Target, a site-specific integrase from Betaproteobacteria (possibly a single domain of it): MTPLRQQMVDAMQVRGLAVRTQQTYVDALARMAKYYGRSPAQLDAAQIEAYMLHLSKDLRRSFSTINQVSSASRFLFRHVLD
Starting binder, a nanobody: QVKLQESGGGLVQPGGSLRLSCASSVPISSLIRMGWYRQAPGKQRELVAGIFSSGSTIYADSVKGRFTISRDDAKNTVFLQMNSLTTEDTAVYYCNALDLPNGEYEDYWGQGTQVTVSS

Structure prediction before any mutation:
Amino acid sequence: MTPLRQQMVDAMQVRGLAVRTQQTYVDALARMAKYYGRSPAQLDAAQIEAYMLHLSKDLRRSFSTINQVSSASRFLFRHVLD
Amino acid sequence: QVKLQESGGGLVQPGGSLRLSCASSVPISSLIRMGWYRQAPGKQRELVAGIFSSGSTIYADSVKGRFTISRDDAKNTVFLQMNSLTTEDTAVYYCNALDLPNGEYEDYWGQGTQVTVSS
């Protein structure tokens, strides 16, 4: 487990997020990190939006799946990275 | 299944240049991303450069401005132009392809080619 992943989990636990929501956020960020081949902490807003567009246009993923990326990213940058 | 064939590695002096090539057994336009990773002795494998089907590129901070990734869809080949090489660039360079064969991202790897920067 990377230090960033541990920080993310700790922040979610302190804020009382449901276990299923925590898994969803971690998985969404892990998939985006795999798409870019780098940590989510190194991505900017334009890259995150481009990934969400890829999920929509190229992979035809649901709004729920795309929203998971948006929500997980907002949480990461607001509560973990500042 | 994606097969990758690398070429272009070798020995070069500091300040020199090399061009790596990677040929794919499948159309590179069908892949999510192609690129290179490198692994120096005792270090973890790291992404060096990637190029997406859209043409967008990404680079490790340590190589920005010195390395350029490009692709030729007609030849199913991706290139890495490496300029201003230093001893810190010495590593095995692995061609990588990212695909989505069953709804999950999957990496494919070449055999690796040694790049050695030494006086």
């Amino acid at each position: 487990m990377t230090p960033l992943r541990q920080q993310m989990v700790d922040a979610m636990q302190v804020r009382g997020l449901a276990v299923r929501t925590q898994q969803t956020y971690v998985d969404a960020l892990a998939r985006m990190a795999k798409y870019y081949g780098r940590s989510p902490a190194q991505l900017d807003a334009a890259q995150i939006e481009a990934y969400m567009l890829h999920l929509s246009k190229d992979l035809r993923r649901s709004f729920s799946t795309i929203n998971q990326v948006s929500s997980a990213s907002r949480f990461l940058f607001r509560h973990v990275l500042d | 299944q994606v097969k990758l064939q690398e070429s272009g590695g070798g020995l070069v002096q500091p300040g020199g240049s090399l061009r790596l090539s990677c040929a794919s057994s499948v159309p590179i336009s069908s892949l999510i991303r192609m690129g290179w990773y490198r692994q120096a002795p005792g270090k973890q494998r790291e992404l060096v450069a990637g190029i997406f089907s859209s043409g967008s590129t990404i680079y490790a901070d340590s190589v920005k401005g010195r390395f350029t990734i490009s692709r030729d869809d007609a030849k199913n080949t991706v290139f890495l132009q490496m300029n201003s090489l230093t001893t810190e660039d010495t590593a095995v360079y692995y061609c990588n392809a990212l695909d989505l064969p069953n709804g999950e991202y999957e990496d494919y790897w070449g055999q690796g080619t040694q790049v050695t920067v030494s006086s």

Residues are numbered sequentially along each chain as shown. Structures and binding outcomes alike are computed, not measured, and either may be wrong.

The site on the target combines positive charge with aromatic surface. Helices supply Arg31, Lys34, Tyr35, Tyr36, Tyr51, His54 and Leu59, while loops supply Gly37, Arg38 and Arg61. In the starting model, the binder's Ile32, Phe52, Ile58, Leu98 and Leu100 provide greasy contacts, Asp107 forms a salt bridge with target Lys34, and Arg33 and Tyr105 add hydrogen bonds. The starting binder is the first reference, and any mutant predicted to beat it becomes the best design so far.

The first mutant carries four substitutions: R33I and Y59I in and beside the first two binding loops, and Y105H and D107S in CDR3. Arg33 uses its side chain to hydrogen-bond the backbone of target Lys34 and Tyr35. Tyr59 reaches Arg38 through its own backbone, Tyr105 covers Arg31, Lys34 and Tyr35 while hydrogen-bonding His54, and Asp107 pairs with Lys34. The mutant is predicted to bind far more weakly, and the starting design stays in place. The model gives no trustworthy placement for the new side chains. Losing the negative charge opposite Lys34 may contribute, though four changes at once cannot be separated.

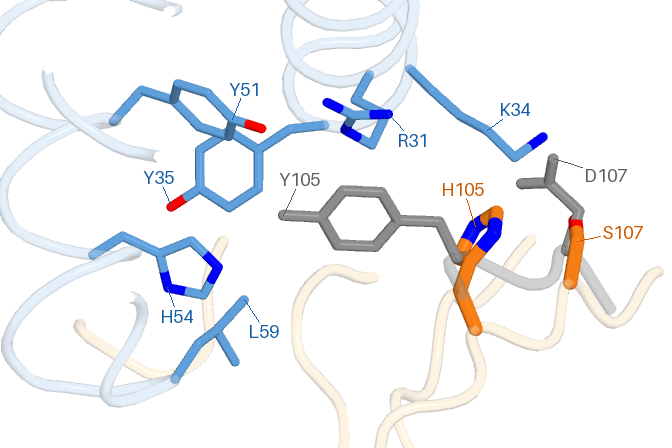
Y105H and D107S laid onto the earlier pose, with the old side chains gray, the new ones orange, and target residues including Arg31, Lys34, Tyr35 and His54 blue. Throughout, dashed lines are the polar contacts of just the one model drawn; a bond that most other predictions lack is treated as absent in the text.

The next mutant combines R33L, I58R, L98M and Y105F. Ile58 lies against target Tyr36, and Leu98 against Lys34 and Tyr35; Arg33 and Tyr105 have the roles already described. The calculation strongly disfavors this set, so the starting design remains the reference. No reliable interface emerges. One plausible factor is I58R, which brings a positive charge to a surface already rich in arginine and lysine.

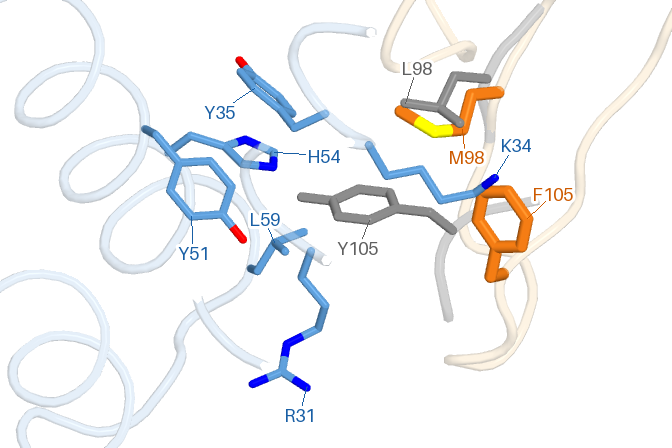
Y105F and L98M laid onto the earlier pose, near target residues Lys34, Tyr35 and His54.

Another set of four follows: R33Q, L98F, G103Q and Y105F. Gly103, in CDR3, makes only slight contact with target Arg61, whereas the other three positions sit in the main contact area. This mutant ranks far lower than the starting design, which is kept. Its pose is too uncertain to read contacts from. Phenylalanine keeps the aromatic ring of Tyr105 but lacks the hydroxyl, so a lost polar contact with His54 may be part of the cost.

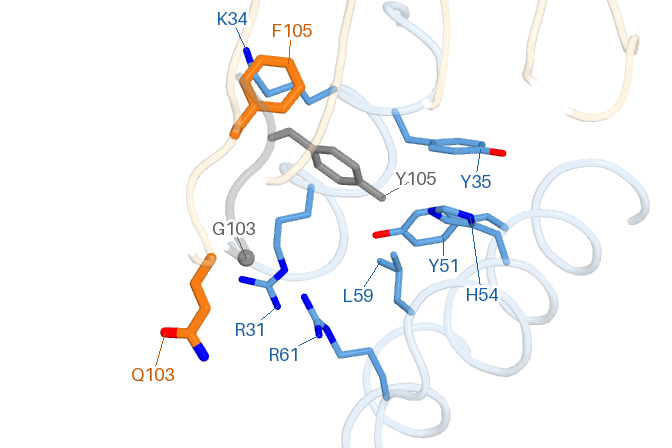
Y105F and G103Q laid onto the earlier pose, with target residues His54 and Arg61 among those drawn.

Now a single substitution, R33Y, tests the CDR1 arginine alone. The old side chain hydrogen-bonds the backbone of target Lys34 and Tyr35. Replacing it is expected to hurt binding badly, and the starting design is retained. Because nothing else changes, the predicted loss belongs to this position. Tyrosine is bulky and uncharged, and it probably cannot stand in for arginine here, although the model offers no dependable pose to show why.

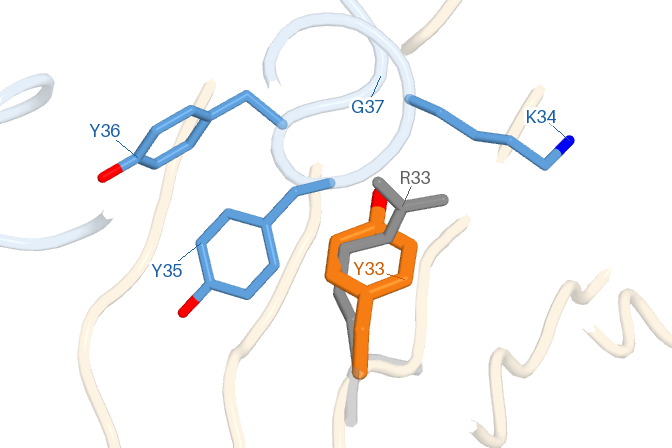
R33Y laid onto the earlier pose, beside target residues Lys34, Tyr35, Tyr36 and Gly37.

The following mutant has I32T, F52I, L98E and Y105F. Ile32 rests on target Tyr35, Phe52 spans Tyr35 and Tyr36, and Leu98 covers Lys34 and Tyr35. Together these substitutions make a far poorer predicted binder, and the starting design holds its place. Again the calculation cannot settle on an interface. Several greasy contacts are trimmed or made polar at once, which may well be too much, but no single change can be blamed.

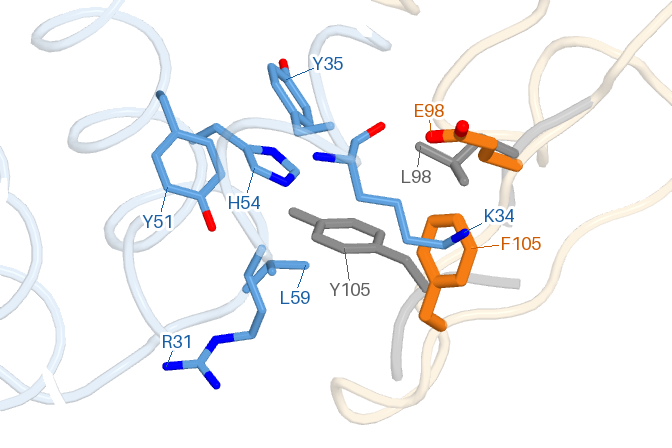
Y105F and L98E laid onto the earlier pose, near target residues Lys34, Tyr35 and His54.

Next come M34V in CDR1, F52L in CDR2, and N102S and E104D in CDR3. Of the four original residues, only Phe52 has a steady target contact, lying across Tyr35 and Tyr36. This mutant is predicted to strengthen binding and becomes the best design so far. Leu52 still covers both tyrosines, and the unchanged Ile58 now also rests on target Arg38. A smaller greasy side chain evidently can serve at position 52 in the model, but the gain belongs to the group, since none of the four is tested alone.

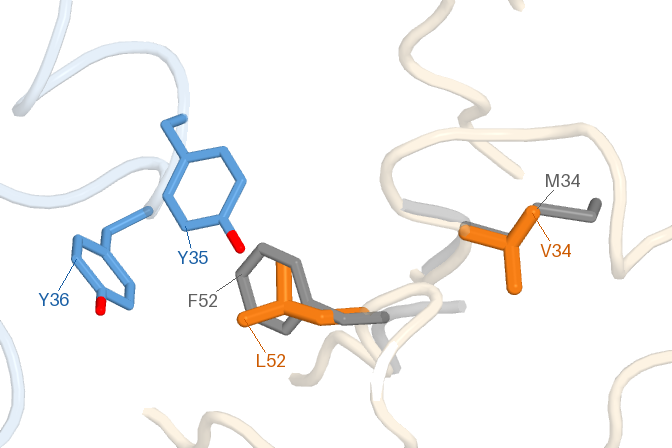
F52L and M34V, with target residues Tyr35 and Tyr36.

From this new reference, the substitutions are I32M, L52V, G103P and Y105F. Ile32 now touches target His54 as well as Tyr35, and the backbone of Gly103 hydrogen-bonds Arg61. Leu52 and Tyr105 keep their places over the tyrosines and beside His54. The calculation heavily disfavors the result, so the reference is unchanged. The new contacts cannot be trusted. Proline is much more rigid than glycine and may disturb the loop near Arg61, though three other changes accompany it.

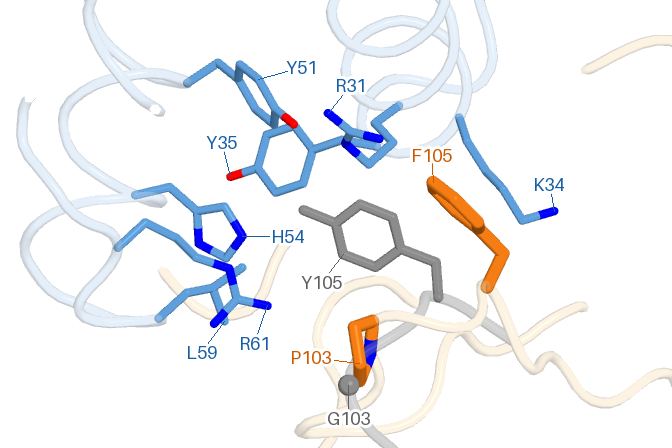
Y105F and G103P laid onto the earlier pose, with target residues His54 and Arg61 among those drawn.

The next four are I58F, Y59D, L98W and Y105V. Ile58 lies on target Tyr36 and Arg38, Tyr59 grazes Arg38, and Leu98 and Tyr105 share Lys34 and Tyr35. Binding is predicted to weaken greatly, and the best design so far stands. No firm pose is available for the mutant. Valine lacks both the ring and the hydroxyl of Tyr105, while tryptophan is much larger than Leu98, so a poor fit in CDR3 is a reasonable but unproven reading.

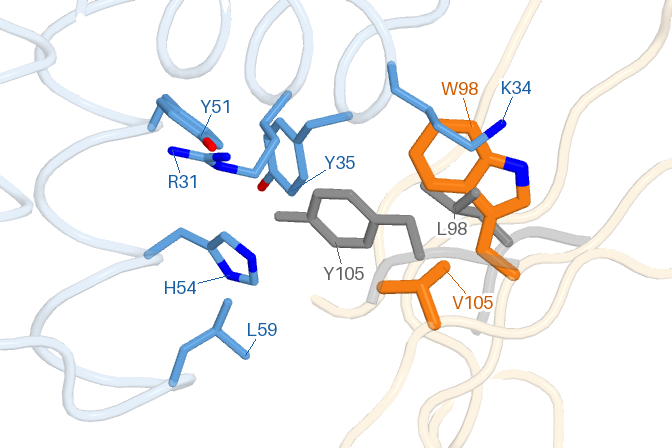
Y105V and L98W laid onto the earlier pose, near target residues Lys34, Tyr35 and His54.

Here the set is R33K, Y59S, L98A and D107E. Two of these preserve charge: lysine replaces Arg33, which bonds to the backbone of target Lys34 and Tyr35, and glutamate replaces Asp107, which pairs with Lys34. Despite that, the mutant ranks far below the best design so far, which carries on. Its interface is unresolved. Alanine offers much less greasy surface than Leu98, a possible source of loss; the set also suggests that keeping charge alone does not rescue the combination.

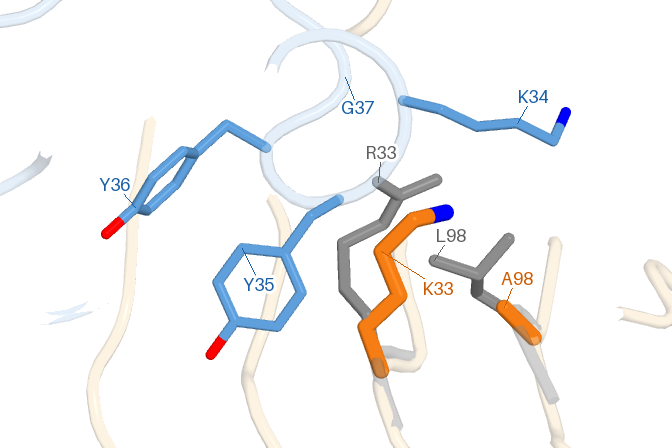
R33K and L98A laid onto the earlier pose, beside target residues Lys34, Tyr35, Tyr36 and Gly37.

A subtler-looking group swaps greasy residues for similar ones, I58V, L98I and L100I, and adds G103P. Leu100 sits against target Leu59, and Gly103 again makes its backbone hydrogen bond to Arg61. The mutant is a far poorer predicted binder and is set aside. This time the contacts can be read: Val58 keeps Arg38 but loses Tyr36, Ile98 keeps Lys34 but loses Tyr35, Ile100 still meets Leu59, and Pro103 only grazes Arg61. Small changes in shape seem to cost contact with the tyrosines, alongside the lost hydrogen bond.

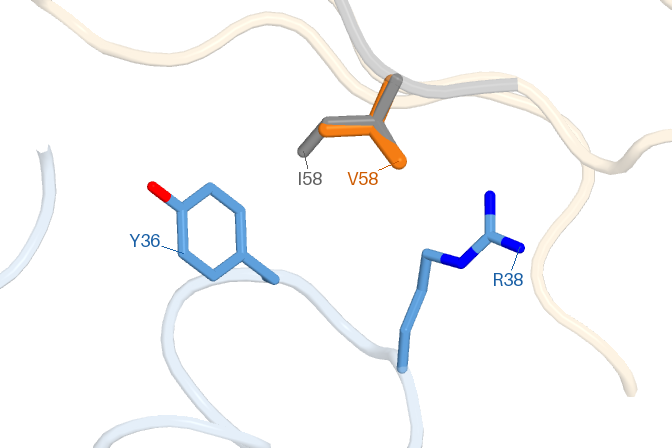
I58V, with target residues Tyr36 and Arg38.

Position 33 is tested alone once more, with R33W. Arginine's side chain hydrogen-bonds the backbone of target Lys34 and Tyr35, as before. The single substitution is expected to hurt severely, leaving the reference unchanged. No pose is reliable enough to describe. As with tyrosine, a large aromatic side chain appears unable to replace the charged, flexible arginine.

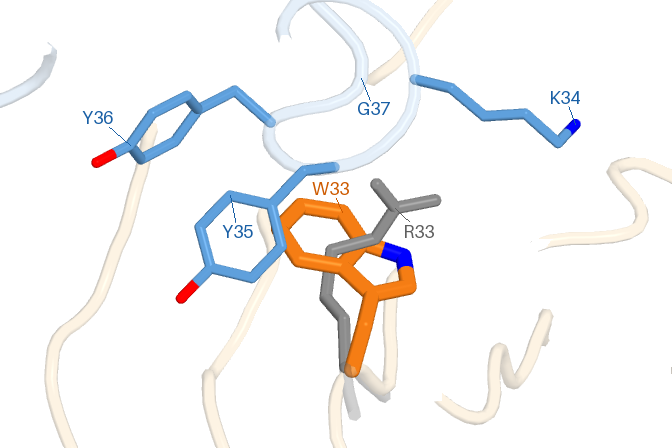
R33W laid onto the earlier pose, beside target residues Lys34, Tyr35, Tyr36 and Gly37.

Then I32Y, R33T, L52I and L98M are combined. These positions form a neighborhood around target Tyr35: three make greasy contacts with it, and Arg33 bonds to its backbone. The calculation ranks this mutant far lower, and the best design so far survives. The modelled interface is again unreliable. Threonine is shorter than arginine and carries no charge, which may matter, but the other three changes remain possible contributors.

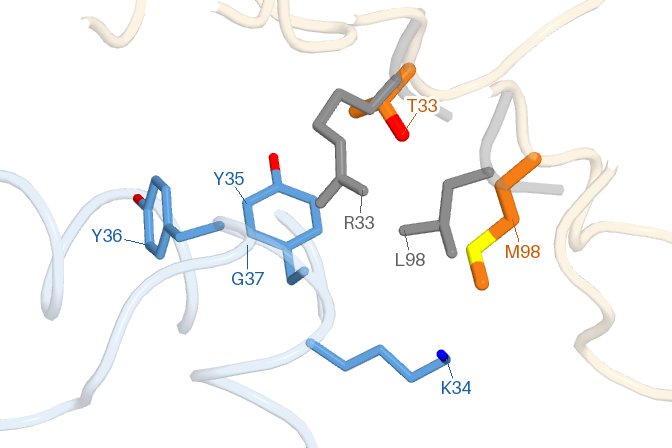
R33T and L98M laid onto the earlier pose, beside target residues Lys34, Tyr35, Tyr36 and Gly37.

S53R is a lone substitution in CDR2, next to Leu52. Ser53 has no steady contact with the target. The mutant is favored by the calculation and becomes the best design so far. Arg53 makes no steady target contact either, so the modelled contacts do not explain the predicted gain.

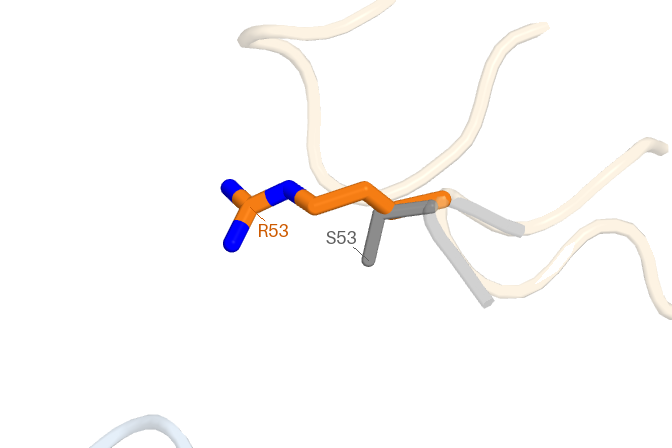
S53R, at a position with no target residue close enough to be drawn.

Four substitutions come next: I58M, G103S, Y105S and D107F. They affect the greasy contact with target Tyr36 and Arg38, the backbone hydrogen bond to Arg61, the tyrosine beside His54, and the salt bridge to Lys34. Predicted binding drops sharply, and the Arg53 design remains the reference. The new contacts are not dependable. Serine removes the ring of Tyr105 and phenylalanine removes the charge of Asp107, so both losses may contribute.

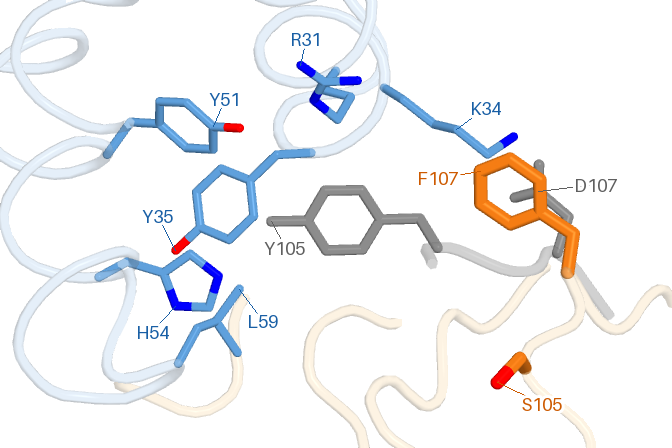
Y105S and D107F laid onto the earlier pose, near target residues Arg31, Lys34, Tyr35 and His54.

E106Y changes one CDR3 residue between Tyr105 and Asp107. Glu106 itself has no steady target contact. The predicted ranking is essentially unchanged, so the substitution is not carried forward. Tyr106 gains no steady contact, which fits a position that matters little to the modelled interface.

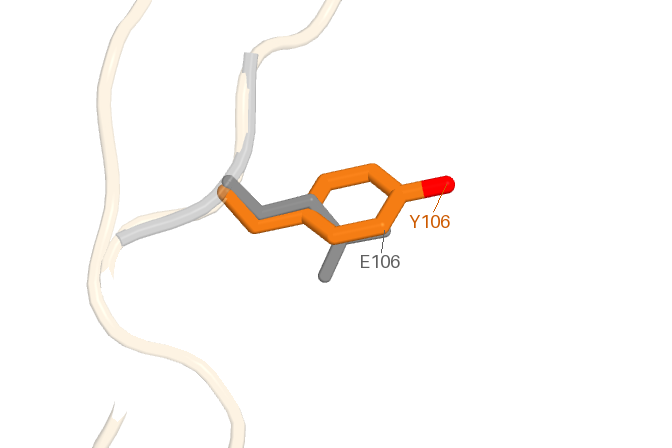
E106Y, at a position with no target residue close enough to be drawn.

The last mutant combines I58T, Y59F, L100G and Y105E. The old residues touch target Tyr36 and Arg38, Arg38 through the backbone, Leu59, and the Arg31, Lys34, Tyr35 and His54 cluster, respectively. It is predicted to bind less well, a plain loss, and the Arg53 design stays. Thr58 keeps Arg38 and gains a hydrogen bond to target Gln47, and Phe59 keeps its backbone bond. However, Gly100 loses Leu59, and Glu105 retains only a backbone hydrogen bond to Lys34. Elsewhere, the binder's Arg33 and Tyr37 gain contacts, while Asp61 loses its salt bridge with Arg38. Lost greasy and aromatic surface probably outweighs the gains.

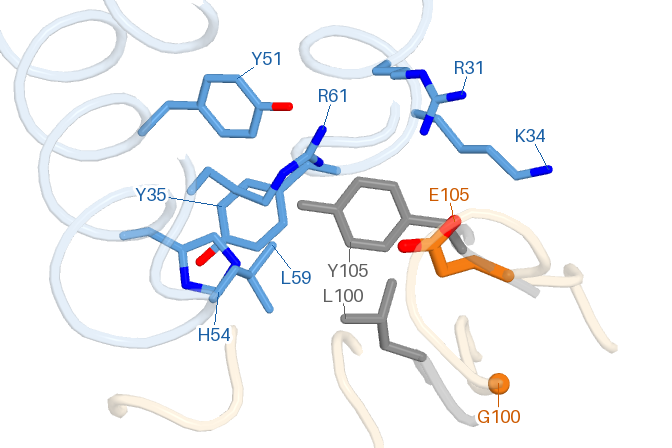
Y105E and L100G, with target residues including Lys34, Tyr35, His54 and Leu59.

The overall best is therefore the starting design with M34V, F52L, S53R, N102S and E104D: QVKLQESGGGLVQPGGSLRLSCASSVPISSLIRVGWYRQAPGKQRELVAGILRSGSTIYADSVKGRFTISRDDAKNTVFLQMNSLTTEDTAVYYCNALDLPSGDYEDYWGQGTQVTVSS

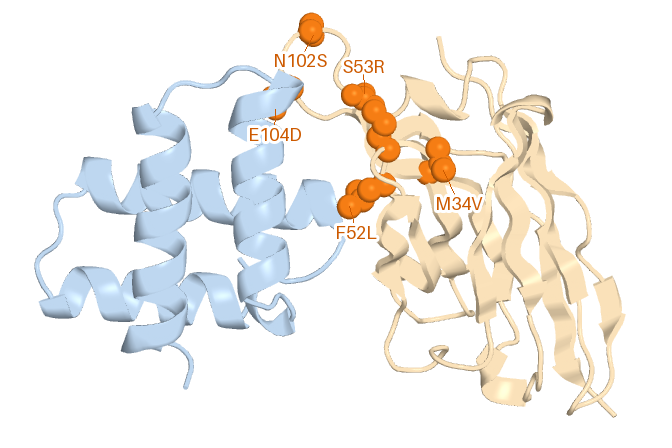
The whole final complex, with the target pale blue, the binder pale orange, and the side chains that differ from the start shown as orange spheres.

This design is a better predicted binder than the start, with a moderately confident modelled interface. The predictions favor keeping arginine at 33, where tyrosine and tryptophan each fail alone and every other replacement fails in company. They favor tyrosine at 105, which offers both a ring and a polar group to the target's Lys34, Tyr35 and His54; all five alternatives appear only in losing combinations. Aspartate at 107 suits Lys34, and even glutamate is unproven there.

Around the target's tyrosines, compact greasy side chains look best: isoleucine at 32 and 58, and leucine at 52 and 98. Leucine at 100 suits target Leu59, and glycine at 103 allows a backbone contact with Arg61. These preferences are less certain, because their alternatives were always tested in groups. What to avoid is crowding many changes into this contact surface, adding positive charge against the basic patch, or assuming that a similar side chain will fit. Both predicted gains keep the main contacts and change mostly residues that do not touch the target, so the edge of the interface is a sensible place to explore, even when the contacts cannot say why a change helps.